# Antibody variants against a bacterial luciferase domain-containing protein

Target sequence: MPDTLSPSQQITQAVTSWPGVEAGPGRRGEFAFTVSGREIGHLHGDHAAHFAFPKDVAASLKDEGRVVDHPVFPGKVGPAARRIADEQDIRAVIELMRLNYERVVARHGVPEAA

Starting antibody Fv, numbered sequentially along each chain: VH: QVQLQESGPGLVKPSETLSLTCTVSGFIRIYDPWHWVRQAPGKGLEWLGVIFLGTVTIYNTPFTSRLTISVDTSKNQFSLKLSSVTAADTAVYYCARRDFMALAHWGQGTLVTVSS VL: EIVLTQSPDFQSVTPKEKVTITCRASQSVADELHWYQQKPDQSPKLLIKHATTLQSGIPSRFSGSGSGTDFTLTINSLEAEDAATYYCQQYYSPRITFGQGTKLEIK

Computed backbone of the complex, before any changes:
Amino acid sequence: MPDTLSPSQQITQAVTSWPGVEAGPGRRGEFAFTVSGREIGHLHGDHAAHFAFPKDVAASLKDEGRVVDHPVFPGKVGPAARRIADEQDIRAVIELMRLNYERVVARHGVPEAA
Amino acid sequence: QVQLQESGPGLVKPSETLSLTCTVSGFIRIYDPWHWVRQAPGKGLEWLGVIFLGTVTIYNTPFTSRLTISVDTSKNQFSLKLSSVTAADTAVYYCARRDFMALAHWGQGTLVTVSS
Amino acid sequence: EIVLTQSPDFQSVTPKEKVTITCRASQSVADELHWYQQKPDQSPKLLIKHATTLQSGIPSRFSGSGSGTDFTLTINSLEAEDAATYYCQQYYSPRITFGQGTKLEIK
């Protein structure tokens, strides 16, 4: 076995440990995480994570340098991206996934672990 | 460096509404989670709830019918209202900010006594 | 609700000894278990986050271990200032719960 997990494996291990999270490949090659049927974020290989946030949240995150514009939607506020280059980026992606996870579960109920 | 300060009446009559404010010394970021925790005299810590994203709340289950948490970003404040109080609601009330998963920043606490 | 049960409830301790406090969760909380210290008449202070990570500014005599359901806080050379009540807290569920507390007093 490898001595370390890849960035995507580390993110997947953390995010899928949360109650109700499902993970799987999408139609365009992304790897998506969902809870209650709603996407909290997705990965492109080991190098990028993509999110949709409410506009005021996304604007604040972009002002703080935690995310940048989504490369497909430049100038749109809600879509956001984070490049994954180091351990700090891995931790930041997990935190961003958690922000969306909490938003979804607050609106649709807290999943109970089986 | 975030500093938090609770304020409000120290004495509340039974059946009335307990109302507290937490003032934040910096600015309130829309995505920061702001919590209320209480501690009855001689007892342990009890989480009450959180507000984040300006309007999204999660309350501890026993308090869902009585508790309202709100935020006023223009005043750098967030608030607690707990209706229909009894002596069992006598406690020190803390406001706190969560950094990711852990409550890293706490106010000093304010004692609220529920007594006629 | 995820219940956290600490052991012991109370311990009388001698300076320079090693002290171990445990926290058992009613279901797995992965590594989302955090430890707090509360001295008399003070607000809680974060010691350990994510089961094992020492919070900035906390002395290295404090350490945490465990994952899943069984967690331990260790003080490797107790100092008199460590007399306090210690709480574990989970945030695996978005509804936070705390353990009942462990009070340490100096002999």
């Amino acid at each position: 076995m490898p001595d370390t997990l890849s960035p995507s494996q580390q993110i997947t291990q953390a995010v899928t440990s949360w109650p109700g999270v499902e993970a799987g490949p999408g139609r365009r090659g992304e790897f998506a995480f969902t809870v209650s049927g709603r996407e909290i974020g997705h990965l492109h290989g080991d190098h990028a994570a993509h999110f949709a946030f409410p506009k005021d949240v996304a604007a604040s995150l972009k002002d703080e340098g935690r995310v940048v514009d989504h490369p497909v939607f430049p100038g749109k506020v809600g879509p956001a991206a984070r490049r994954i280059a180091d351990e700090q980026d891995i931790r930041a992606v997990i935190e961003l996934m958690r922000l969306n996870y909490e938003r979804v579960v607050a609106r649709h109920g807290v999943p109970e672990a089986a | 460096q975030v500093q938090l300060q609770e304020s409000g009446p120290g004495l509340v009559k039974p059946s009335e509404t307990l109302s507290l404010t937490c003032t934040v010394s910096g600015f309130i970021r829309i995505y920061d989670p702001w919590h209320w925790v209480r501690q009855a005299p001689g007892k342990g810590l009890e989480w009450l709830g959180v507000i984040f994203l300006g309007t999204v709340t999660i309350y501890n289950t026993p308090f869902t019918s009585r508790l309202t948490i709100s935020v006023d970003t223009s005043k750098n404040q967030f608030s607690l209202k707990l209706s229909s109080v009894t002596a069992a609601d006598t406690a020190v009330y803390y406001c706190a900010r969560r950094d990711f998963m852990a409550l890293a920043h706490w106010g000093q606490g304010t004692l609220v006594t529920v007594s006629s | 609700e995820i219940v956290l049960t600490q052991s012991p409830d109370f311990q009388s301790v001698t300076p320079k000894e090693k002290v171990t406090i445990t926290c058992r969760a009613s279901q797995s909380v992965a590594d989302e278990l955090h430890w707090y210290q509360q001295k008399p008449d003070q607000s809680p202070k974060l010691l350990i986050k994510h089961a094992t990570t020492l919070q900035s500014g906390i002395p290295s005599r404090f350490s945490g271990s465990g994952s899943g359901t069984d967690f331990t806080l260790t003080i490797n050379s107790l100092e008199a200032e460590d007399a306090a009540t210690y709480y574990c807290q989970q945030y695996y569920s978005p509804r936070i719960t705390f353990g009942q507390g462990t009070k340490l007093e100096i002999k």

All structures and binding effects were computed rather than measured.

## Heavy-chain F52H and light-chain Y91K

The predicted verdict on F52H with Y91K was worse binding than the starting baseline. Heavy-chain H52 kept the phenylalanine's contact with target E102 but lost R103. Light-chain K91 replaced a hydrogen bond to target E102 with a salt bridge, but brought positive charge near target R98, a possible cost.

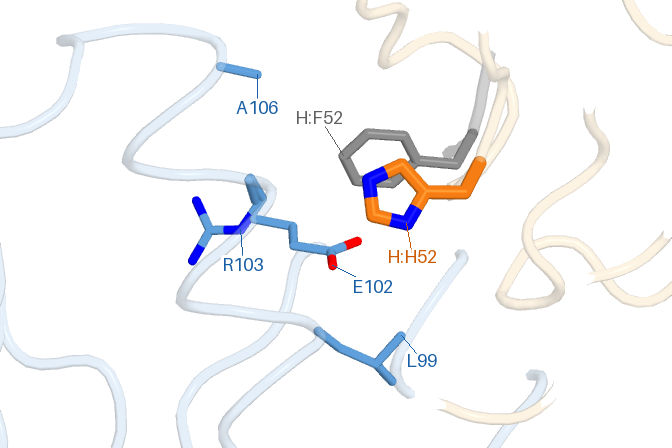
Heavy-chain F52H (old side chain gray, new orange) is shown with target L99, E102, R103 and A106 (blue). Each close-up shows one of several predicted models, with close polar atoms joined by dashes; a bond that most other predictions lack is treated as absent in the text.

## Heavy-chain L53V and R98Y

L53V with R98Y strongly disfavored predicted binding. In the baseline, heavy-chain L53 lay against target V57, L99 and R103, and heavy-chain R98 formed a salt bridge with target E102. The variant could not be placed reliably, so lost reach and lost charge remained conjectures.

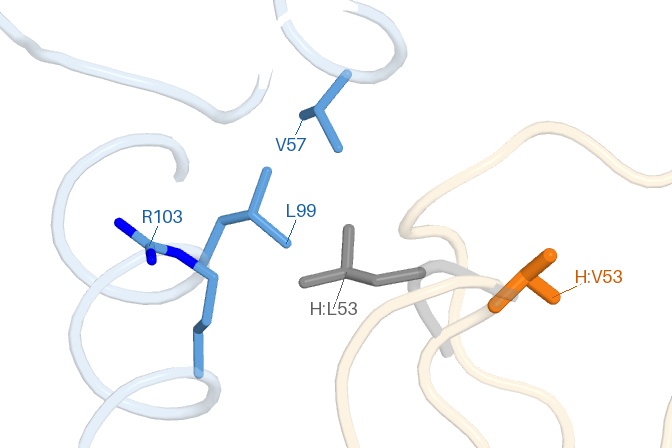
Heavy-chain L53V is overlaid on the baseline pose beside target V57, L99 and R103.

## Heavy-chain F100S and light-chain Y92F

With F100S and Y92F, predicted affinity was roughly retained. Heavy-chain S100 exchanged packing against target I94, E95 and R98 for a hydrogen bond to E95. Light-chain F92 lost the hydroxyl's bond to the target S17 backbone, but gained contact with W18 and a backbone hydrogen bond to target R98. These exchanges may have balanced.

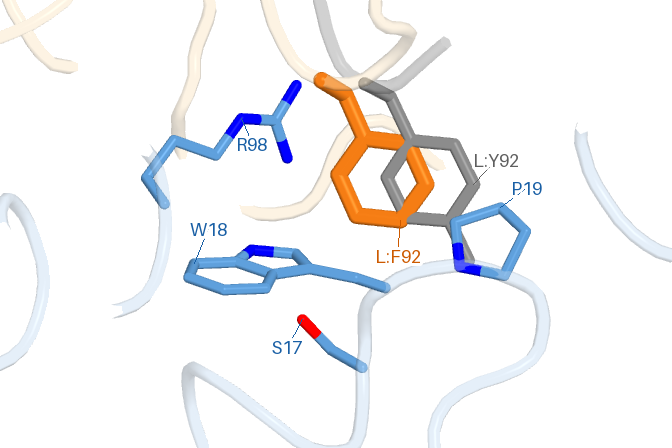
Light-chain Y92F is shown with target S17, W18, P19 and R98.

## Heavy-chain R98Q and light-chain Y92F

In the R98Q and Y92F variant, modelled recognition was far poorer, and no dependable pose emerged. Since light-chain Y92F had just been tolerated, suspicion fell on heavy-chain Q98, whose neutral amide could not form a salt bridge with target E102.

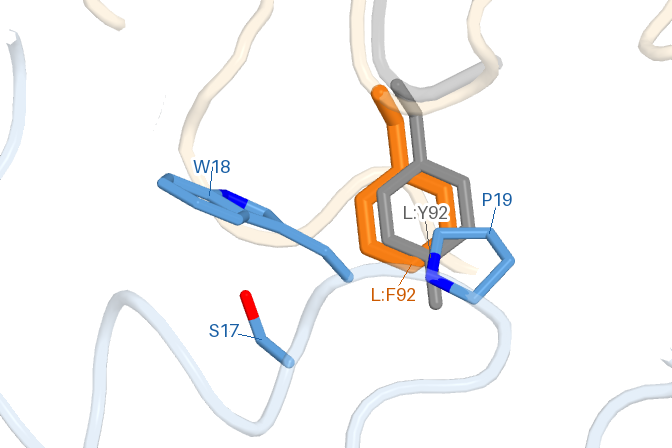
Light-chain Y92F appears beside target S17, W18 and P19.

## Heavy-chain F52L and light-chain Y92F

Between the baseline and the F52L and Y92F variant, neither was clearly the better predicted binder. Heavy-chain L52 kept target E102 and lost R103, as histidine had, suggesting the R103 contact was dispensable. Light-chain F92 again gave up a hydrogen bond while resting against target S17, W18 and P19.

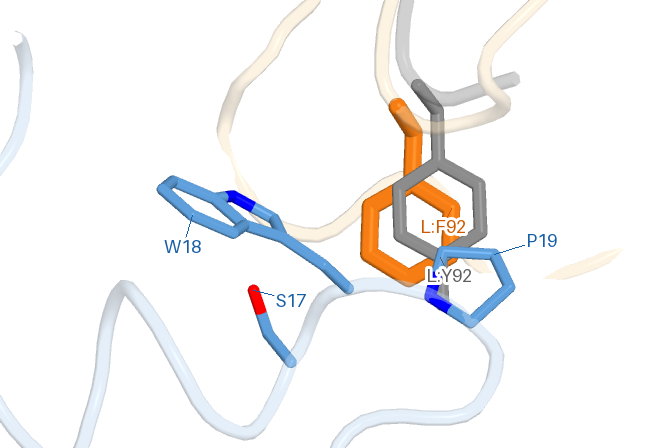
Light-chain Y92F is drawn with target S17, W18 and P19.

## Light-chain A30V and R95L

A30V with R95L appeared to improve predicted binding, and this variant became the baseline. Before and after, light-chain position 30 only grazed target S17, and position 95 made no persistent target contact. Heavy-chain F52 gained packing against target L99, but the mutated residues' own contacts did not explain the improvement.

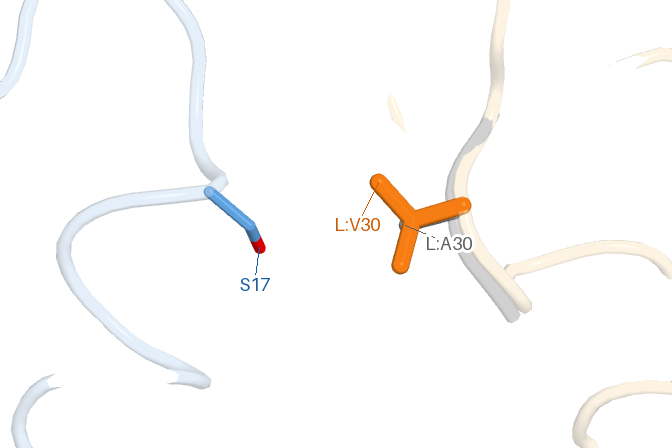
Light-chain A30V is shown near target S17.

## Heavy-chain R29K and Y31W

The computed verdict on R29K with Y31W was improved binding, and both were carried forward. In CDR-H1, K29 preserved the salt bridge to target E64, while W31 met the same target residues as tyrosine: S60, L61, E64, R66 and L99. Heavy-chain I30, P33 and V56 gained contacts with target S60, L99 and R103, respectively, although light-chain Y91 lost target E102. The larger indole may have fitted better, but neither mutation was tested alone.

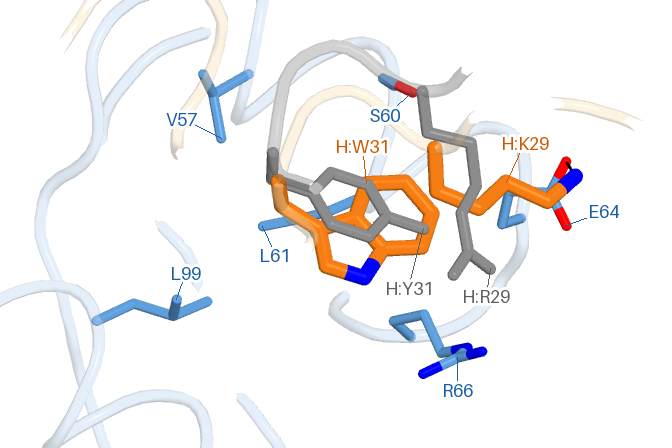
Heavy-chain R29K and Y31W appear with target S60, L61, E64, R66 and L99.

## Heavy-chain W31Y and P33V

W31Y with P33V had a roughly neutral influence on predicted binding, and the baseline stood. Heavy-chain Y31 and L53 lost contact with target L99, and V33 only brushed it where proline had packed. Either these contacts mattered little or the mutations offset each other.

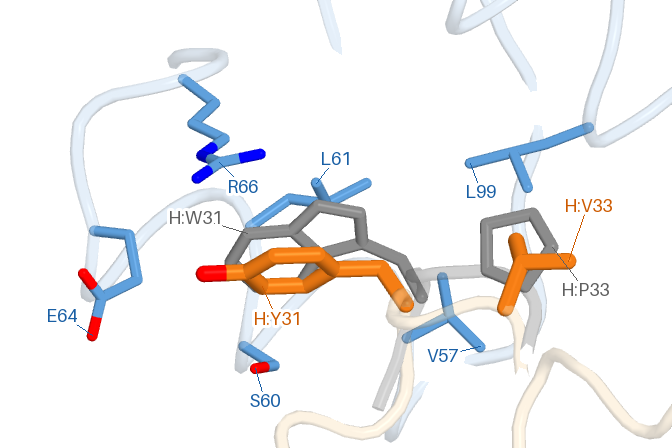
Heavy-chain W31Y and P33V appear with target S60, L61, E64, R66 and L99.

## Heavy-chain F52V and F100T

With F52V and F100T, predicted affinity fell far below the baseline. Heavy-chain V52 lost target R103, and T100 scarcely reached target R91 and E95, where phenylalanine had rested. Each ring had been replaced before without clear cost, so losing both, or introducing β-branched side chains, may have been responsible.

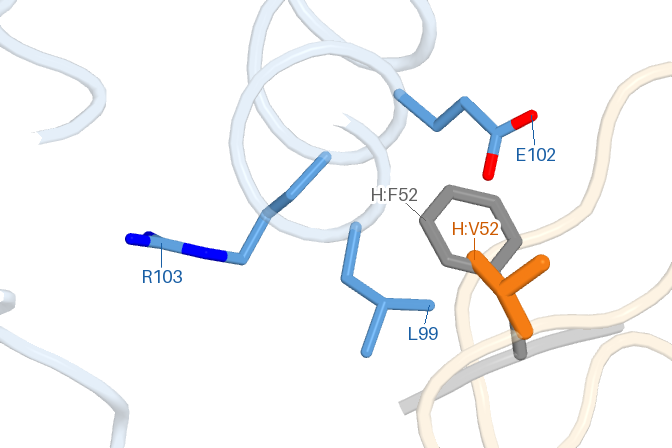
Heavy-chain F52V is shown with target L99, E102 and R103.

## Heavy-chain K29H and light-chain P94L

In the K29H and P94L variant, modelled recognition was much poorer. Heavy-chain H29 made a hydrogen bond to target E64 in place of the salt bridge. Light-chain L94 kept target E102 and V105 but lost Y101 and V110. Proline's rigid ring may have shaped CDR-L3 for this surface, though either mutation could have caused the decline.

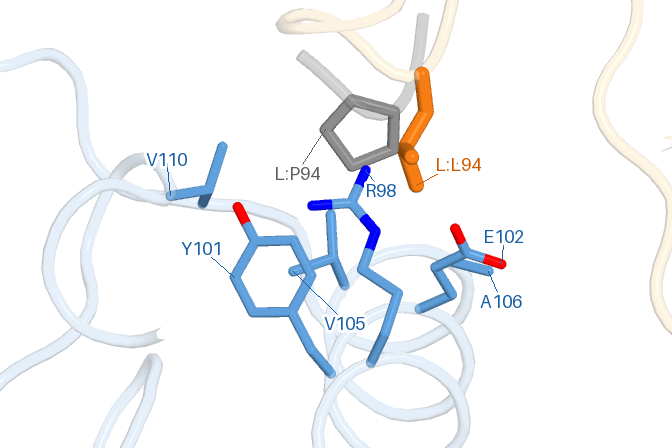
Light-chain P94L is drawn with target Y101, E102, V105 and V110.

## Heavy-chain L53I and light-chain Y92D

Between the baseline and the L53I and Y92D variant, the better predicted binder was the baseline, by far. The variant's placement was uncertain. Branching at heavy-chain I53 might have disturbed packing against target V57 and L99, while light-chain D92 put a charge where a ring had met target P19.

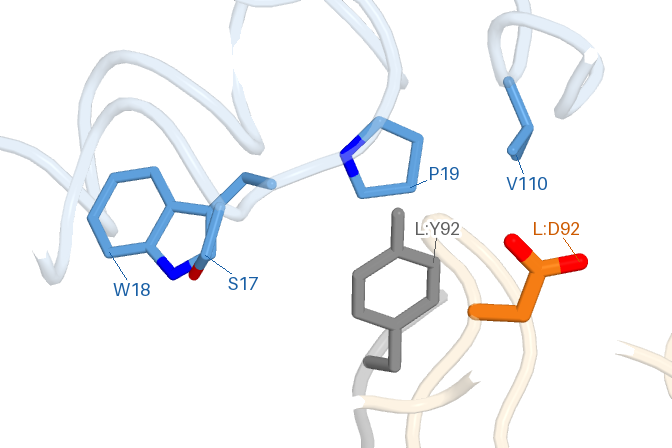
Light-chain Y92D is overlaid on the baseline pose beside target S17, W18, P19 and V110.

## Heavy-chain R98Q and light-chain S93A

R98Q with S93A appeared to impair predicted binding severely, leaving no trustworthy pose. In the baseline, heavy-chain R98 paired with target E95 and E102, whereas light-chain S93 only skimmed target R98 and V110. Loss of the positive charge was the likelier cause.

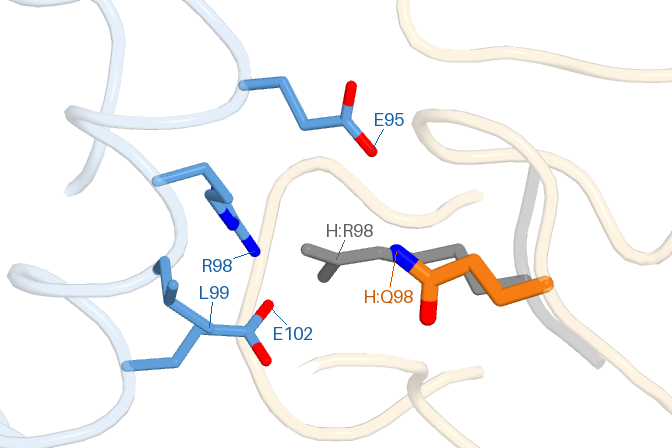
Heavy-chain R98Q is shown with target E95, R98, L99 and E102.

## Heavy-chain F52Y and L53Y

The predicted verdict on F52Y with L53Y was much worse binding. Both CDR-H2 side chains became larger and more polar, possibly crowding target V57, L99 and R103, although the model was too uncertain to show new contacts.

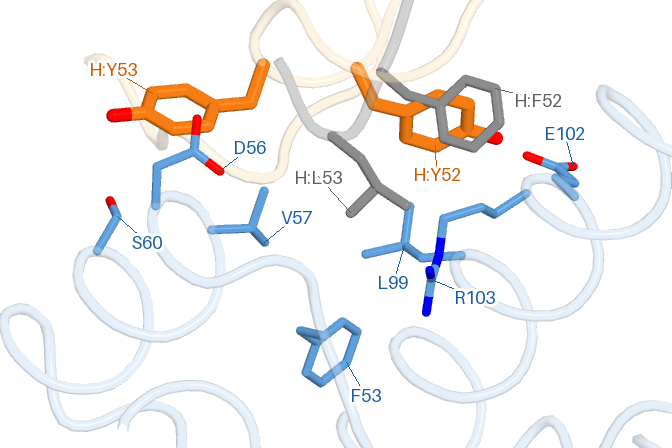
Heavy-chain F52Y and L53Y are overlaid on the baseline pose beside target V57, L99, E102 and R103.

## Heavy-chain W31Y and R98Q

W31Y with R98Q strongly disfavored computed binding. Heavy-chain Q98 lost the salt bridges to target E95 and E102 and found no lasting replacement, while heavy-chain Y31 lost target L99. W31Y had been tolerated alongside P33V, which again implicated removal of the arginine.

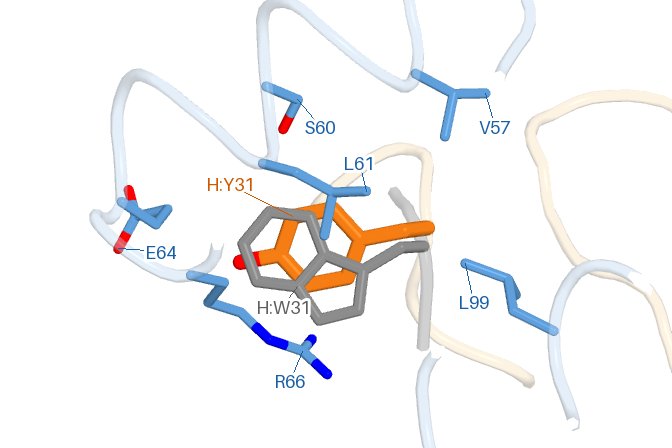
Heavy-chain W31Y appears with target S60, L61, E64, R66 and L99.

## Heavy-chain L53V and light-chain Y92F

With L53V and Y92F, predicted affinity was greatly diminished, and the binding orientation was unresolved. Given the earlier tolerance of light-chain Y92F, heavy-chain V53 probably failed to reproduce leucine's fit against target V57, L99 and R103.

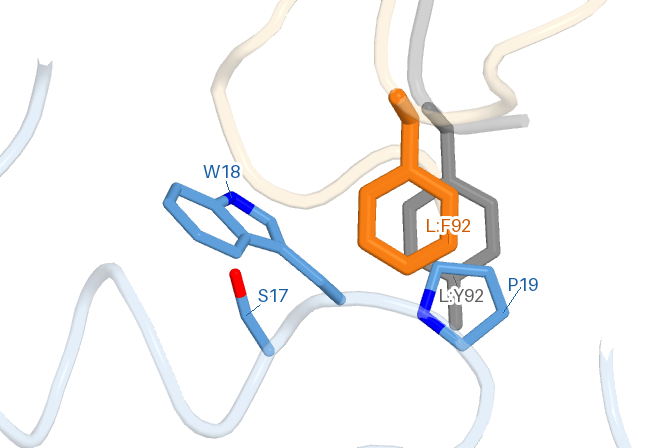
Light-chain Y92F is shown beside target S17, W18 and P19.

## Heavy-chain F52P and light-chain Y92F

In the F52P and Y92F variant, modelled recognition was far poorer. Light-chain F92 packed as it had when tolerated, and heavy-chain P52 kept target E102 but lost R103. Leucine had done likewise without clear penalty, so proline may have distorted the CDR-H2 backbone.

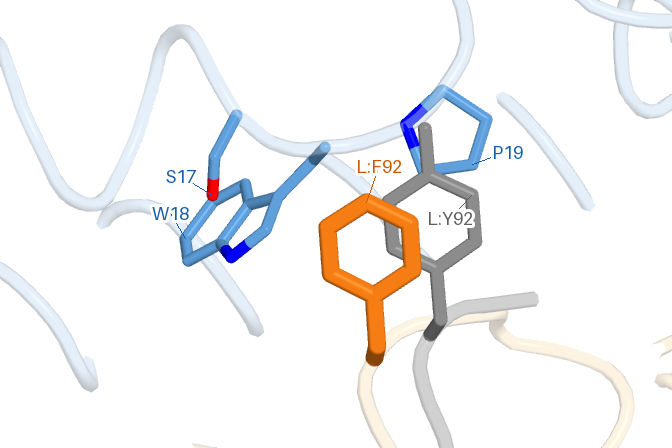
Light-chain Y92F appears with target S17, W18 and P19.

## Heavy-chain P33V and V56T

Between the baseline and the P33V and V56T variant, the better predicted binder was the variant, which became the baseline. Heavy-chain V33 and T56 only brushed target L99 and R103, respectively, where their predecessors had packed. However, heavy-chain I30 gained packing against target L61 and E64 and a backbone hydrogen bond to E64, while heavy-chain K29 lost its salt bridge. The benefit may have come indirectly, through a resettling of CDR-H1.

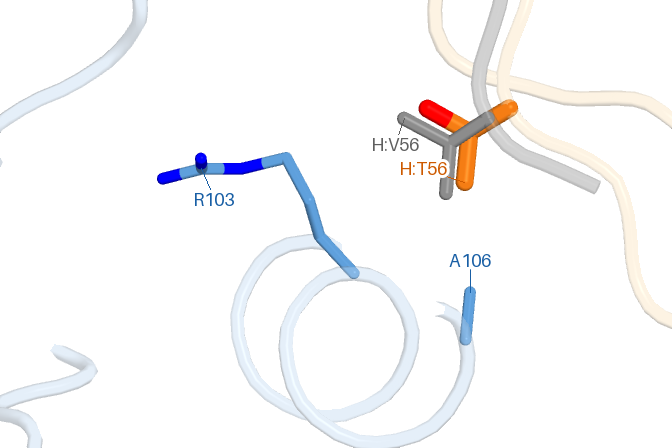
Heavy-chain V56T is drawn with target R103 and A106.

## Heavy-chain I30V and light-chain Y91K

I30V with Y91K appeared to impair predicted binding greatly. The shorter heavy-chain V30 reached target V57 but lost E64, and neighboring W31 lost its hold on target E64, A92 and L96. Light-chain K91 again paired with target E102 while approaching target R98. Both variants containing it fared worse, consistent with charge repulsion, though neither isolated it.

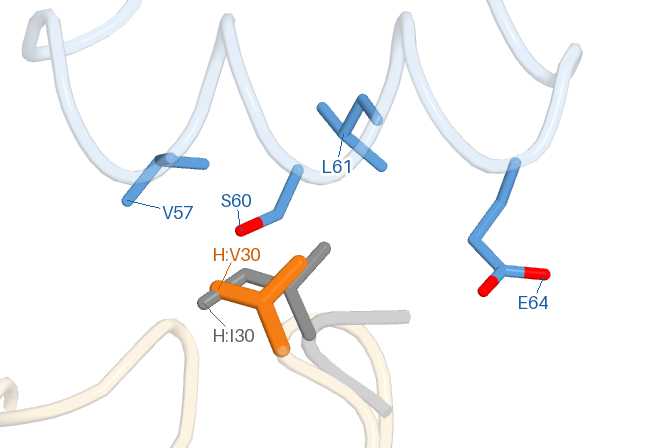
Heavy-chain I30V is shown with target V57, S60, L61 and E64.

## The final design and what the predictions favored

The best design combined heavy-chain R29K, Y31W, P33V and V56T with light-chain A30V and R95L. It had a confidently modelled interface and was predicted to bind far better than the start.

Final sequence: VH: QVQLQESGPGLVKPSETLSLTCTVSGFIKIWDVWHWVRQAPGKGLEWLGVIFLGTTTIYNTPFTSRLTISVDTSKNQFSLKLSSVTAADTAVYYCARRDFMALAHWGQGTLVTVSS VL: EIVLTQSPDFQSVTPKEKVTITCRASQSVVDELHWYQQKPDQSPKLLIKHATTLQSGIPSRFSGSGSGTDFTLTINSLEAEDAATYYCQQYYSPLITFGQGTKLEIK

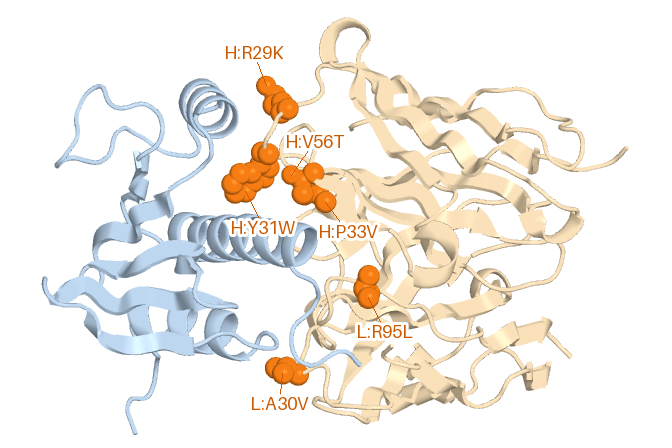
The final complex shows the target in pale blue, the antibody in pale orange and mutated side chains as orange spheres.

The predictions most consistently favored a positively charged heavy-chain R98 facing target E95 and E102, and heavy-chain L53 against target V57, L99 and R103. Every variant altering either fared far worse. They also favored bulky hydrophobic side chains at heavy-chain 30 and 31, with backbone hydrogen bonds to target E64, and light-chain P94 against target Y101 and V105.

In the pairs tested, light-chain 92 accepted tyrosine or phenylalanine beside target P19, heavy-chain 52 accepted leucine, and heavy-chain 100 accepted serine. The predictions, all from paired mutations, argued against lysine at light-chain 91 near target R98, proline at heavy-chain 52, and small β-branched residues at heavy-chain 52 and 100 together.